# Reshaping a minibinder against RecR

The target was the recombination protein RecR from Bacillota.

Target sequence: MYYPEPISKLMDSFTKLPGIGPKTAVRLAFFVLNMKEDDVLDFAKALANAKRELTHCSVCGHITDQDPCVICQDETRDQSLICVVQDPKDVIAMEKMREFNGKYHVLHGAISPMDGIGPEDINVPSLINRLKDEEISELILATNPNIEGRRPRCIYPDL

Starting binder sequence: QILIIILEFGPPNKKKPLRVTILNDPDDSDFDEVWQSILESIMASKEFQKNSPEAVKRLTEKIKKLKDGEKAKVKFPNGNIVTAHLRLISQ

Here is the predicted structure of the unmutated complex.
């Protein structure tokens, strides 16, 4: 390994990301080194702040810096409709389509009998409490990892 | 191809009817177990008290035999009827 140690550490850090191999990590490292220092510092602060300051919404489990999250606080949404997803990125994907007007519940994982992961090991008990405490008329179980293209219009073609 | 399975927890005691819509990929067998486990947990709760692994199994078996636009009904131990609607959606 014959890069200076700071470059080598940066490259190693990038290879820890999914889909990033050694050649891509070299390219990303040198791109960062050619950025303006203020932009690099802003990038570093964004990484650290995102990890330190975000938490899970106590109501739905979405990633948030407010509790309850802004979606759970939104009184204009359909309060009786919950879409259940596996992780926060699925909430973001649904919101980008701007076609769903209900609320969410994030499980933070998948049930896996092979791995011994049951409903109690992920955010299912809190979903049951919501069904008890809220006037919920409909759940959408959208726990497939590839939920892109599952718009509310595709789910309810006649609604 | 995506299956939409709509379960309605049926009516003799309609204070809080619940519709559960399941987005299922028939080419991904792992998700049959995921939604069944979630459904069983919901049905086992105090608020619903409809849990019956045998009835959920019968519902699943009937759903697998359904064609697009067909419905199946299964009676659960508490007397409530769960109706499944199958719809196929092309992407």
């Amino acid at each position: 390994m014959y890069y200076p140690e700071p470059i080598s550490k940066l490259m190693d850090s990038f290879t820890k990301l999914p889909g990033i191999g050694p050649k891509t990590a070299v390219r990303l490292a040198f791109f960062v080194l050619n950025m303006k220092e203020d932009d690099v510092l802003d990038f570093a602060k964004a990484l650290a702040n995102a990890k330190r300051e975000l938490t899970h919404c106590s109501v739905c489990g979405h990633i948030t810096d407010q509790d309850p999250c802004v979606i759970c606080q939104d009184e204009t949404r359909d309060q009786s409709l919950i879409c259940v997803v596996q992780d926060p990125k699925d909430v973001i994907a649904m919101e980008k389509m701007r076609e769903f007007n209900g609320k969410y519940h994030v499980l933070h994982g998948a049930i896996s009998p092979m791995d011994g992961i049951g409903p109690e090991d992920i955010n299912v008990p809190s979903l049951i409490n919501r069904l008890k405490d809220e006037e919920i008329s409909e759940l959408i179980l959208a726990t497939n990892p590839n939920i892109e293209g599952r718009r509310p219009r595709c789910i309810y073609p006649d609604l | 191809q995506i299956l939409i399975i709509i379960l309605e927890f049926g009516p003799p005691n309609k204070k809080k009817p619940l519709r559960v819509t399941i987005l299922n990929d028939p080419d991904d067998s792992d998700f049959d177990e995921v939604w069944q486990s979630i459904l069983e947990s919901i049905m086992a709760s105090k608020e619903f008290q409809k849990n019956s692994p045998e009835a959920v199994k019968r519902l699943t078996e009937k759903i697998k035999k359904l064609k697009d636009g067909e419905k199946a009904k299964v009676k659960f131990p508490n007397g409530n009827i769960v109706t499944a609607h199958l719809r196929l959606i092309s992407q």

Every structure and every effect on binding described here came from computational prediction, and none was measured.

## Leu23→Arg

We began in the binder's second strand with Leu23→Arg, and predicted binding fell sharply. In the starting design, Leu23 lay against Ile140, Ala142 and Ile155 of RecR, while its backbone hydrogen-bonded to that of the target's Leu141. With arginine, the binder could not be placed reliably, so there were no new contacts to inspect. A long, charged side chain probably had no comfortable home among those nonpolar neighbours. The starting design remained our template, the sequence on which the next variant was built.

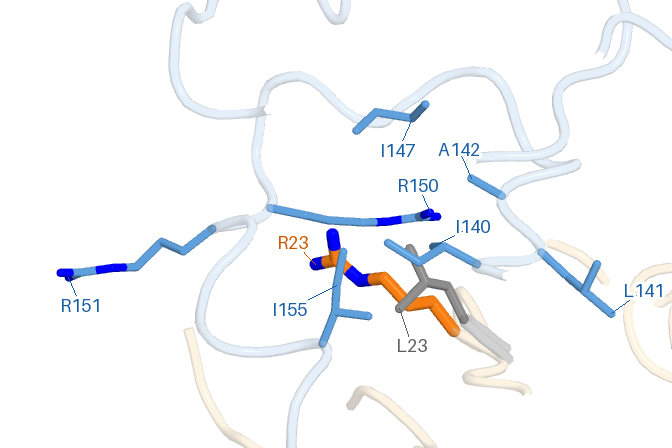
Leu23→Arg, with the old side chain in gray, the new one in orange, and target residues, including Ile140, Ala142 and Ile155, in blue. Each close-up shows one of several predicted models, with close polar atoms joined by dashes; only those that persist from model to model count as bonds in the text.

## Glu47→Asn and Arg87→His

This variant combined Glu47→Asn, in a loop, with Arg87→His, in the fourth strand. Predicted binding was essentially unchanged. Glu47 had rested against RecR's Lys132, whereas asparagine only grazed the target's Leu131. Arg87 had brushed Pro157 and Asp158 of the target, and histidine found no lasting partner. These peripheral contacts seemed to matter little, and the template was kept.

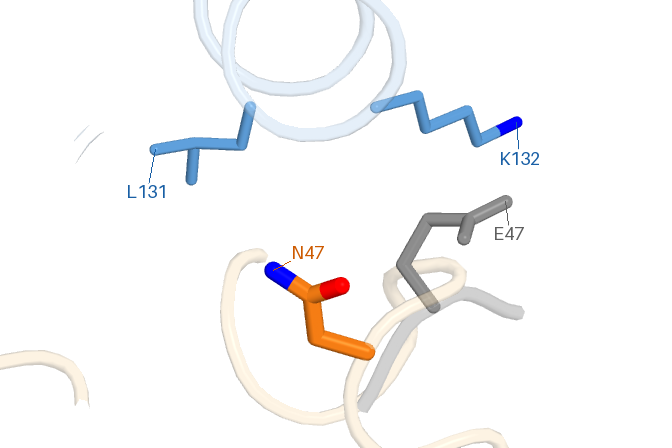
Glu47→Asn, shown with the target's Leu131 and Lys132.

## Ile22→Trp

Back in the second strand, Ile22→Trp gave a poorer predicted binder. Isoleucine had packed against Leu141 of RecR, but with tryptophan no dependable arrangement of the complex emerged. The broad indole ring may have been too much to accommodate where the binder's strand ran alongside the target's. The template retained Ile22.

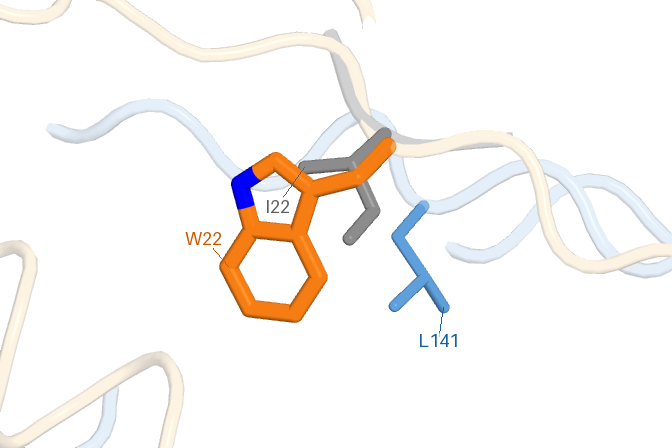
Ile22→Trp beside Leu141 of the target.

## Val34→Thr

Next came Val34→Thr, in the binder's first helix, and the modelled interface improved. Valine had made only glancing contact with RecR's Ile111 and Thr143. Threonine packed against both and formed a hydrogen bond to the backbone of Ile111. The two amino acids have nearly the same shape, so the likely advantage was the hydroxyl group, which could engage a target loop without demanding extra room.

Contacts also shifted further away. The binder's Asn24 gained a hydrogen bond to the target's Asn144, and binder residues Ile2 and Asp25 met target residues Pro152 and Asn146, respectively, although the binder's Leu23 parted from RecR's Ile155. This variant became the template.

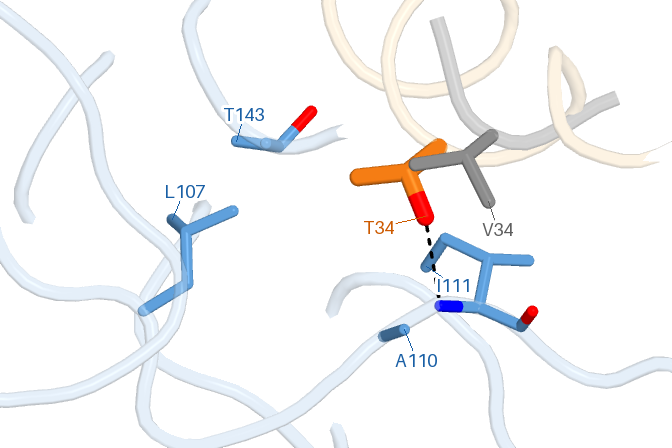
Val34→Thr among target residues Leu107, Ala110, Ile111 and Thr143.

## Asp25→Pro

With Asp25→Pro, in the loop following the second strand, predicted binding was reduced. Aspartate had touched RecR's Asn146 and formed a salt bridge with its Arg150. Proline, which carries no charge, lay against the target's Asn144 instead, and the binder's Gln91 lost a hydrogen bond to the backbone of Arg150. Both the missing charge and proline's restriction of the loop could have contributed. The mutation was dropped.

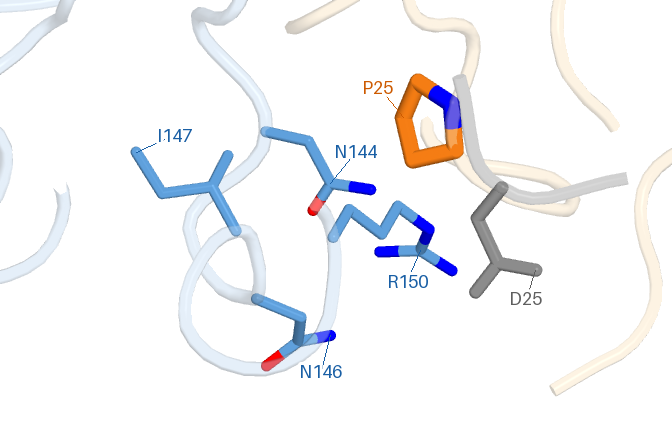
Asp25→Pro with Asn144, Asn146, Ile147 and Arg150 of the target.

## Val20→Trp

The modelled interface deteriorated with Val20→Trp, in the second strand. Valine had contacted RecR's Leu141, and tryptophan reached its Leu139 as well. Elsewhere, however, the binder's Trp35 came away from that same Leu141, and its Thr34 from the target's Thr143. The large ring may have crowded the first helix, gaining a local contact at its neighbours' expense. Valine stayed in the template.

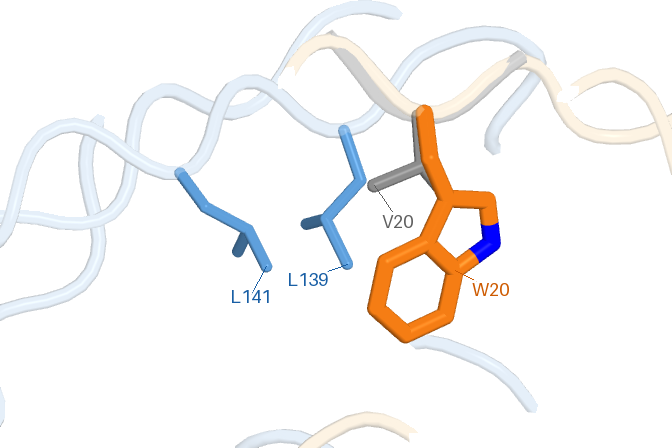
Val20→Trp alongside the target's Leu139 and Leu141.

## Thr34→Trp

In the first helix, Thr34→Trp lowered predicted binding. Tryptophan spread across Val84, Gln86, Leu107, Ala110 and Leu141 of RecR, but gave up threonine's hydrogen bond to the backbone of the target's Ile111. The bond between the binder's Asn24 and RecR's Asn144 disappeared too. Wider packing apparently did not repay the loss of well-placed polar contacts, and the template stood.

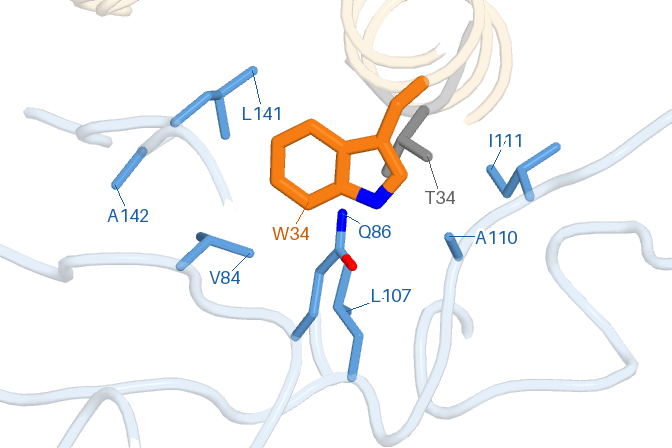
Thr34→Trp with target residues including Val84, Gln86, Leu107, Ala110 and Leu141.

## Thr34→Met

The Thr34→Met variant was a poorer predicted binder than the template. Flexible methionine preserved the packing against RecR's Ile111 and Thr143 and added its Ala110, but had no hydroxyl for the hydrogen bond to the target backbone. The binder's Asn24 also lost its bond to the target's Asn144, and its Asp25 lost the salt bridge to RecR's Arg150. Touching the same neighbours seemed insufficient, and threonine was retained.

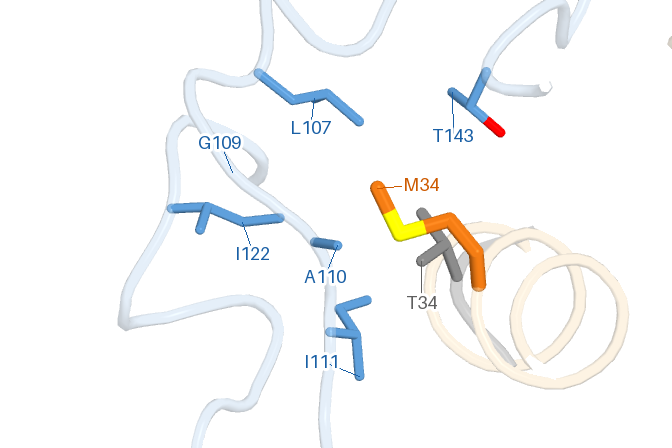
Thr34→Met with nearby target residues, among them Ala110, Ile111 and Thr143.

## Ile22→Arg and Asn24→Asp

Two mutations in the second strand, Ile22→Arg and Asn24→Asp, were made together, and predicted binding was greatly reduced. In the template, Ile22 packed against RecR's Leu141 and Asn24 hydrogen-bonded to its Asn144. The variant's position on the target was too uncertain to assign contacts. Arginine put a charge in place of a hydrophobic contact, while aspartate removed the amide's ability to donate a hydrogen bond. Either could have done the damage, and neither was carried forward.

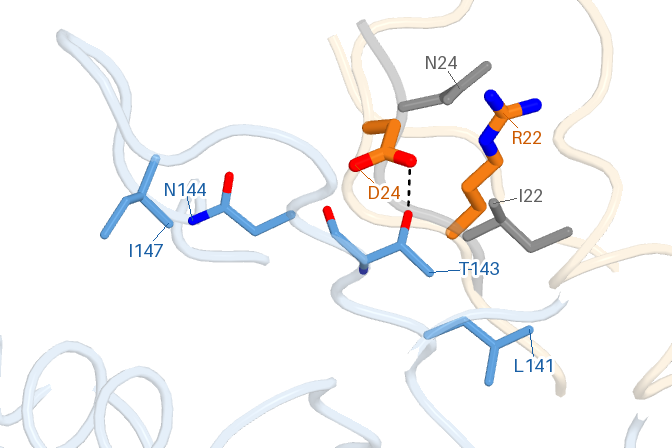
Ile22→Arg and Asn24→Asp with the target's Leu141, Thr143, Asn144 and Ile147.

## Thr34→Tyr

When the first helix received Thr34→Tyr, the modelled interface deteriorated. Tyrosine contacted Gln86, Ala110, Ile111 and Thr143 of RecR, yet did not reproduce threonine's hydrogen bond to the Ile111 backbone. Its hydroxyl sits at the far end of a ring, presumably too far out for that job. As with tryptophan and methionine, the binder's Asn24 lost its bond to the target's Asn144, suggesting that bulk here disturbed the adjoining contacts. The template kept Thr34.

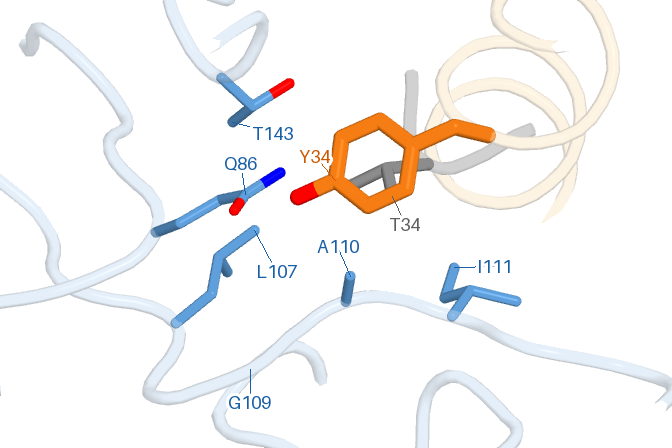
Thr34→Tyr with target residues including Gln86, Ala110, Ile111 and Thr143.

## Ile22→Val

Ile22→Val shortened a side chain of the second strand by one carbon, and predicted binding declined. Valine still touched RecR's Leu141, just as isoleucine had, so the contacts alone did not explain the result. The smaller residue may simply have filled the space less completely. It was not adopted.

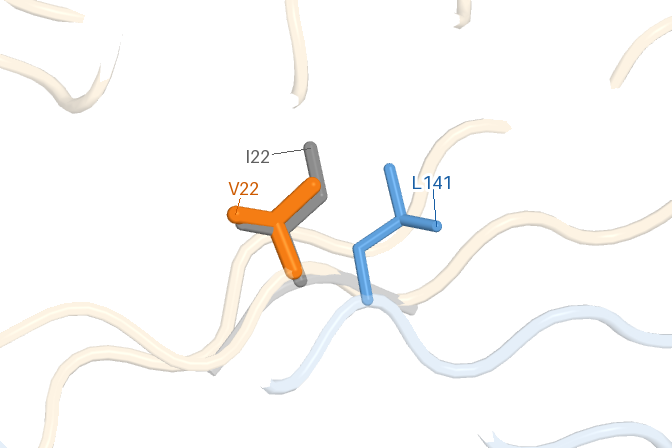
Ile22→Val next to the target's Leu141.

## Ile22→Met

At the same position, Ile22→Met produced a much poorer predicted binder. The contact with RecR's Leu141 survived, but binder residues Ile2, Asn24 and Asp25 lost their respective target partners, Pro152, Asn144 and Asn146. Methionine is close to isoleucine in size but lacks the branch near the backbone that suits a strand. Taken with valine and tryptophan, this suggested that the site was sensitive to both size and shape. Ile22 stayed.

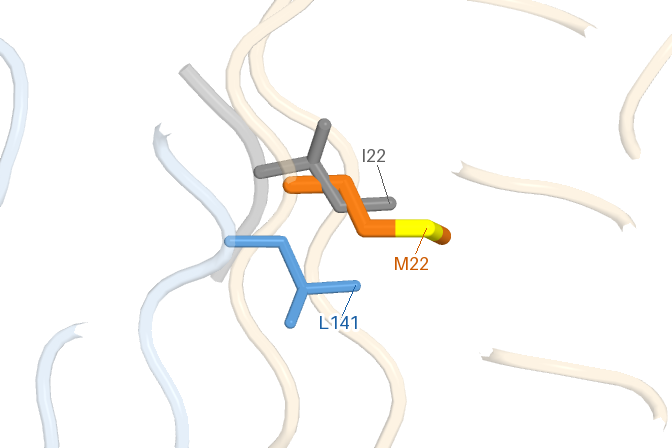
Ile22→Met, drawn with Leu141 of the target.

## Thr21→Ile

One residue earlier in the strand, Thr21→Ile improved predicted binding. Threonine's hydrogen bond to RecR's Glu138 was lost, while the backbone bonds to the target's Leu139 and Leu141 remained. Isoleucine kept the packing against the target's Ile140 and reached its Tyr156, and the binder's Ile6 picked up RecR's Leu159.

A branched, nonpolar side chain probably suited these hydrophobic neighbours well enough to outweigh the missing bond. Threonine's hydroxyl thus appeared valuable at binder position 34 but dispensable at position 21. This variant became the new template.

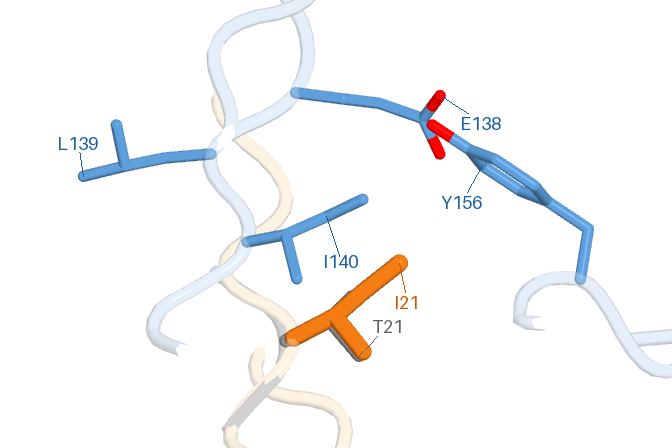
Thr21→Ile with target residues Glu138, Leu139, Ile140 and Tyr156.

## Leu18→Ala and Ile21→Leu

Pairing Leu18→Ala with Ile21→Leu, both in the second strand, reduced predicted binding severely. Leu18 had lain against RecR's Ile136 and Ser137, and Ile21 against its Ile140 and Tyr156. No trustworthy placement was found for the variant. Alanine may have removed needed packing, and leucine's different branching may have fitted the paired strands less well, but the two effects could not be separated. Both mutations were discarded.

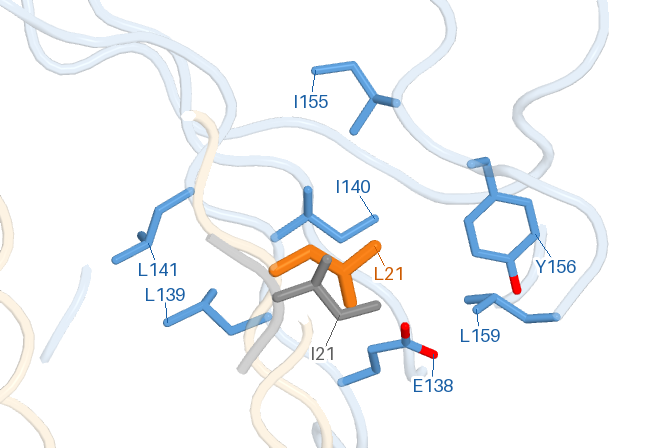
Ile21→Leu with target residues including Glu138, Ile140 and Tyr156.

## Gln49→Ala and Glu61→Arg

The variant carrying Gln49→Ala, in a loop, and Glu61→Arg, in the second helix, was a better predicted binder. Neither position made a persistent contact with RecR before or after. Elsewhere, the binder's Ile21 gained packing against the target's Glu138, and its Ile6 lost contact with the target's Leu159. These shifts offered no clear explanation. An indirect effect through the binder's own fold was possible, though neither mutation could be credited alone. Both entered the template.

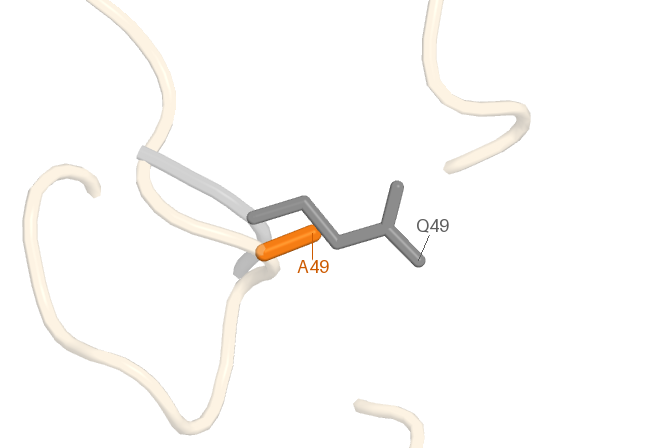
Gln49→Ala, with no target residue near enough to be drawn.

## Asp25→Pro on the updated template

The loop mutation Asp25→Pro returned in this new background, and the modelled interface deteriorated. Aspartate had packed against RecR's Asn146, whereas proline merely skimmed its Asn144. The binder's Asn24 and Asp32 both lost their contacts with that Asn144, and its Leu23 left the target's Ile147. This time Asp25 had no salt bridge to lose, so proline's constraint on the backbone, or the lost Asn146 contact, was a likelier common cause than charge alone. Aspartate was kept.

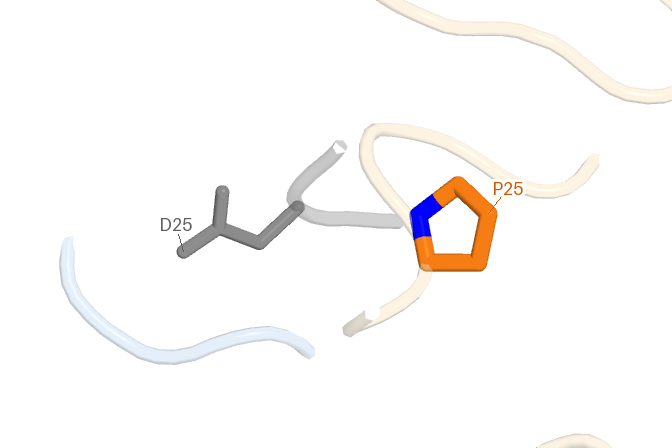
Asp25→Pro, with the old binder laid onto the new pose and no target residue close enough to be drawn.

## Ile21→Val and Leu23→Phe

Together, Ile21→Val and Leu23→Phe in the second strand gave a poorer predicted binder. Both positions kept their backbone hydrogen bonds to RecR. Valine still contacted the target's Glu138 and Ile140 and also touched its Tyr156, while phenylalanine held on to the target's Ile140 and Ile147 but lost its Ala142. The binder's Asp32 and Thr34 both lost contact with RecR's Thr143. The aromatic ring may have fitted less snugly than leucine, although valine could have shared the blame. The template was left as it was.

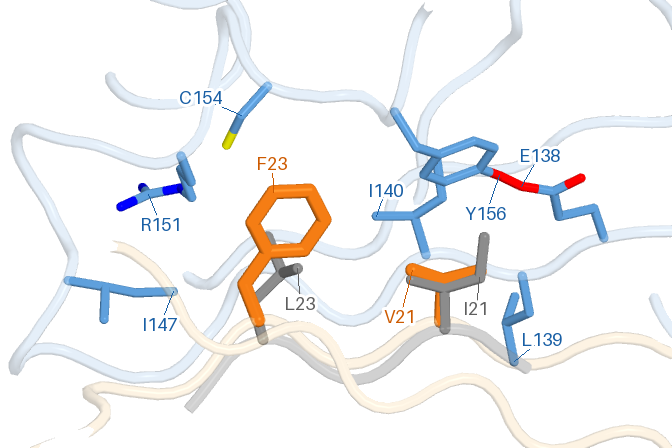
Ile21→Val and Leu23→Phe with target residues including Glu138, Ile140, Ile147 and Tyr156.

## The resulting design and what RecR asked of it

The best design carried Thr21→Ile, Val34→Thr, Gln49→Ala and Glu61→Arg. It was a far better predicted binder than the starting design, and its interface was modelled with confidence.

Final binder sequence: QILIIILEFGPPNKKKPLRVIILNDPDDSDFDETWQSILESIMASKEFAKNSPEAVKRLTRKIKKLKDGEKAKVKFPNGNIVTAHLRLISQ

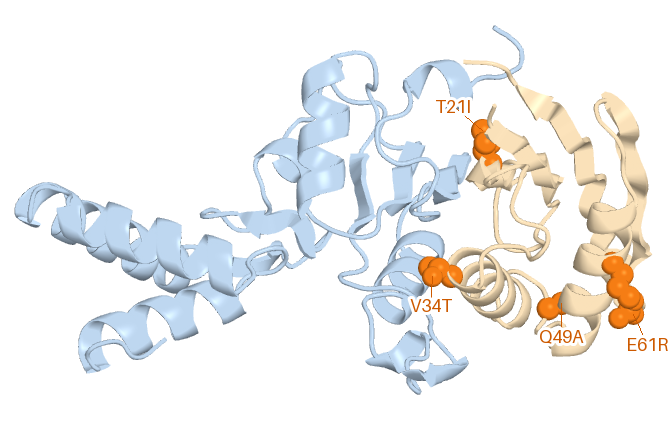
The whole final complex, with the target in pale blue, the binder in pale orange and the side chains that differ from the start as orange spheres.

The predictions favored a binder whose second strand paired with RecR through backbone hydrogen bonds, from binder residues Arg19, Ile21 and Leu23 to target residues Ser137, Leu139 and Leu141. Along that binder strand they preferred branched, nonpolar side chains of moderate size: valine at 20, isoleucine at 21 and 22, and leucine at 23. Leucine at 18 probably helped too, though it was never changed alone. Position 22 was especially particular, with even valine and methionine reducing predicted binding.

Beside this hydrophobic stretch, the predictions favored small polar residues facing the target's loops. The binder's Thr34 bonded to the backbone of RecR's Ile111, while its Asn24 and Asp25 met the target's Asn144 and Asn146. Away from the interface, the binder's Ala49 and Arg61 were favored as a pair, for reasons the contacts did not reveal.

The binder changes that the predictions argued against were arginine in the strand's hydrophobic positions, tryptophan at 20 or 22, proline at 25, and large side chains at 34, even when they reached more of the target.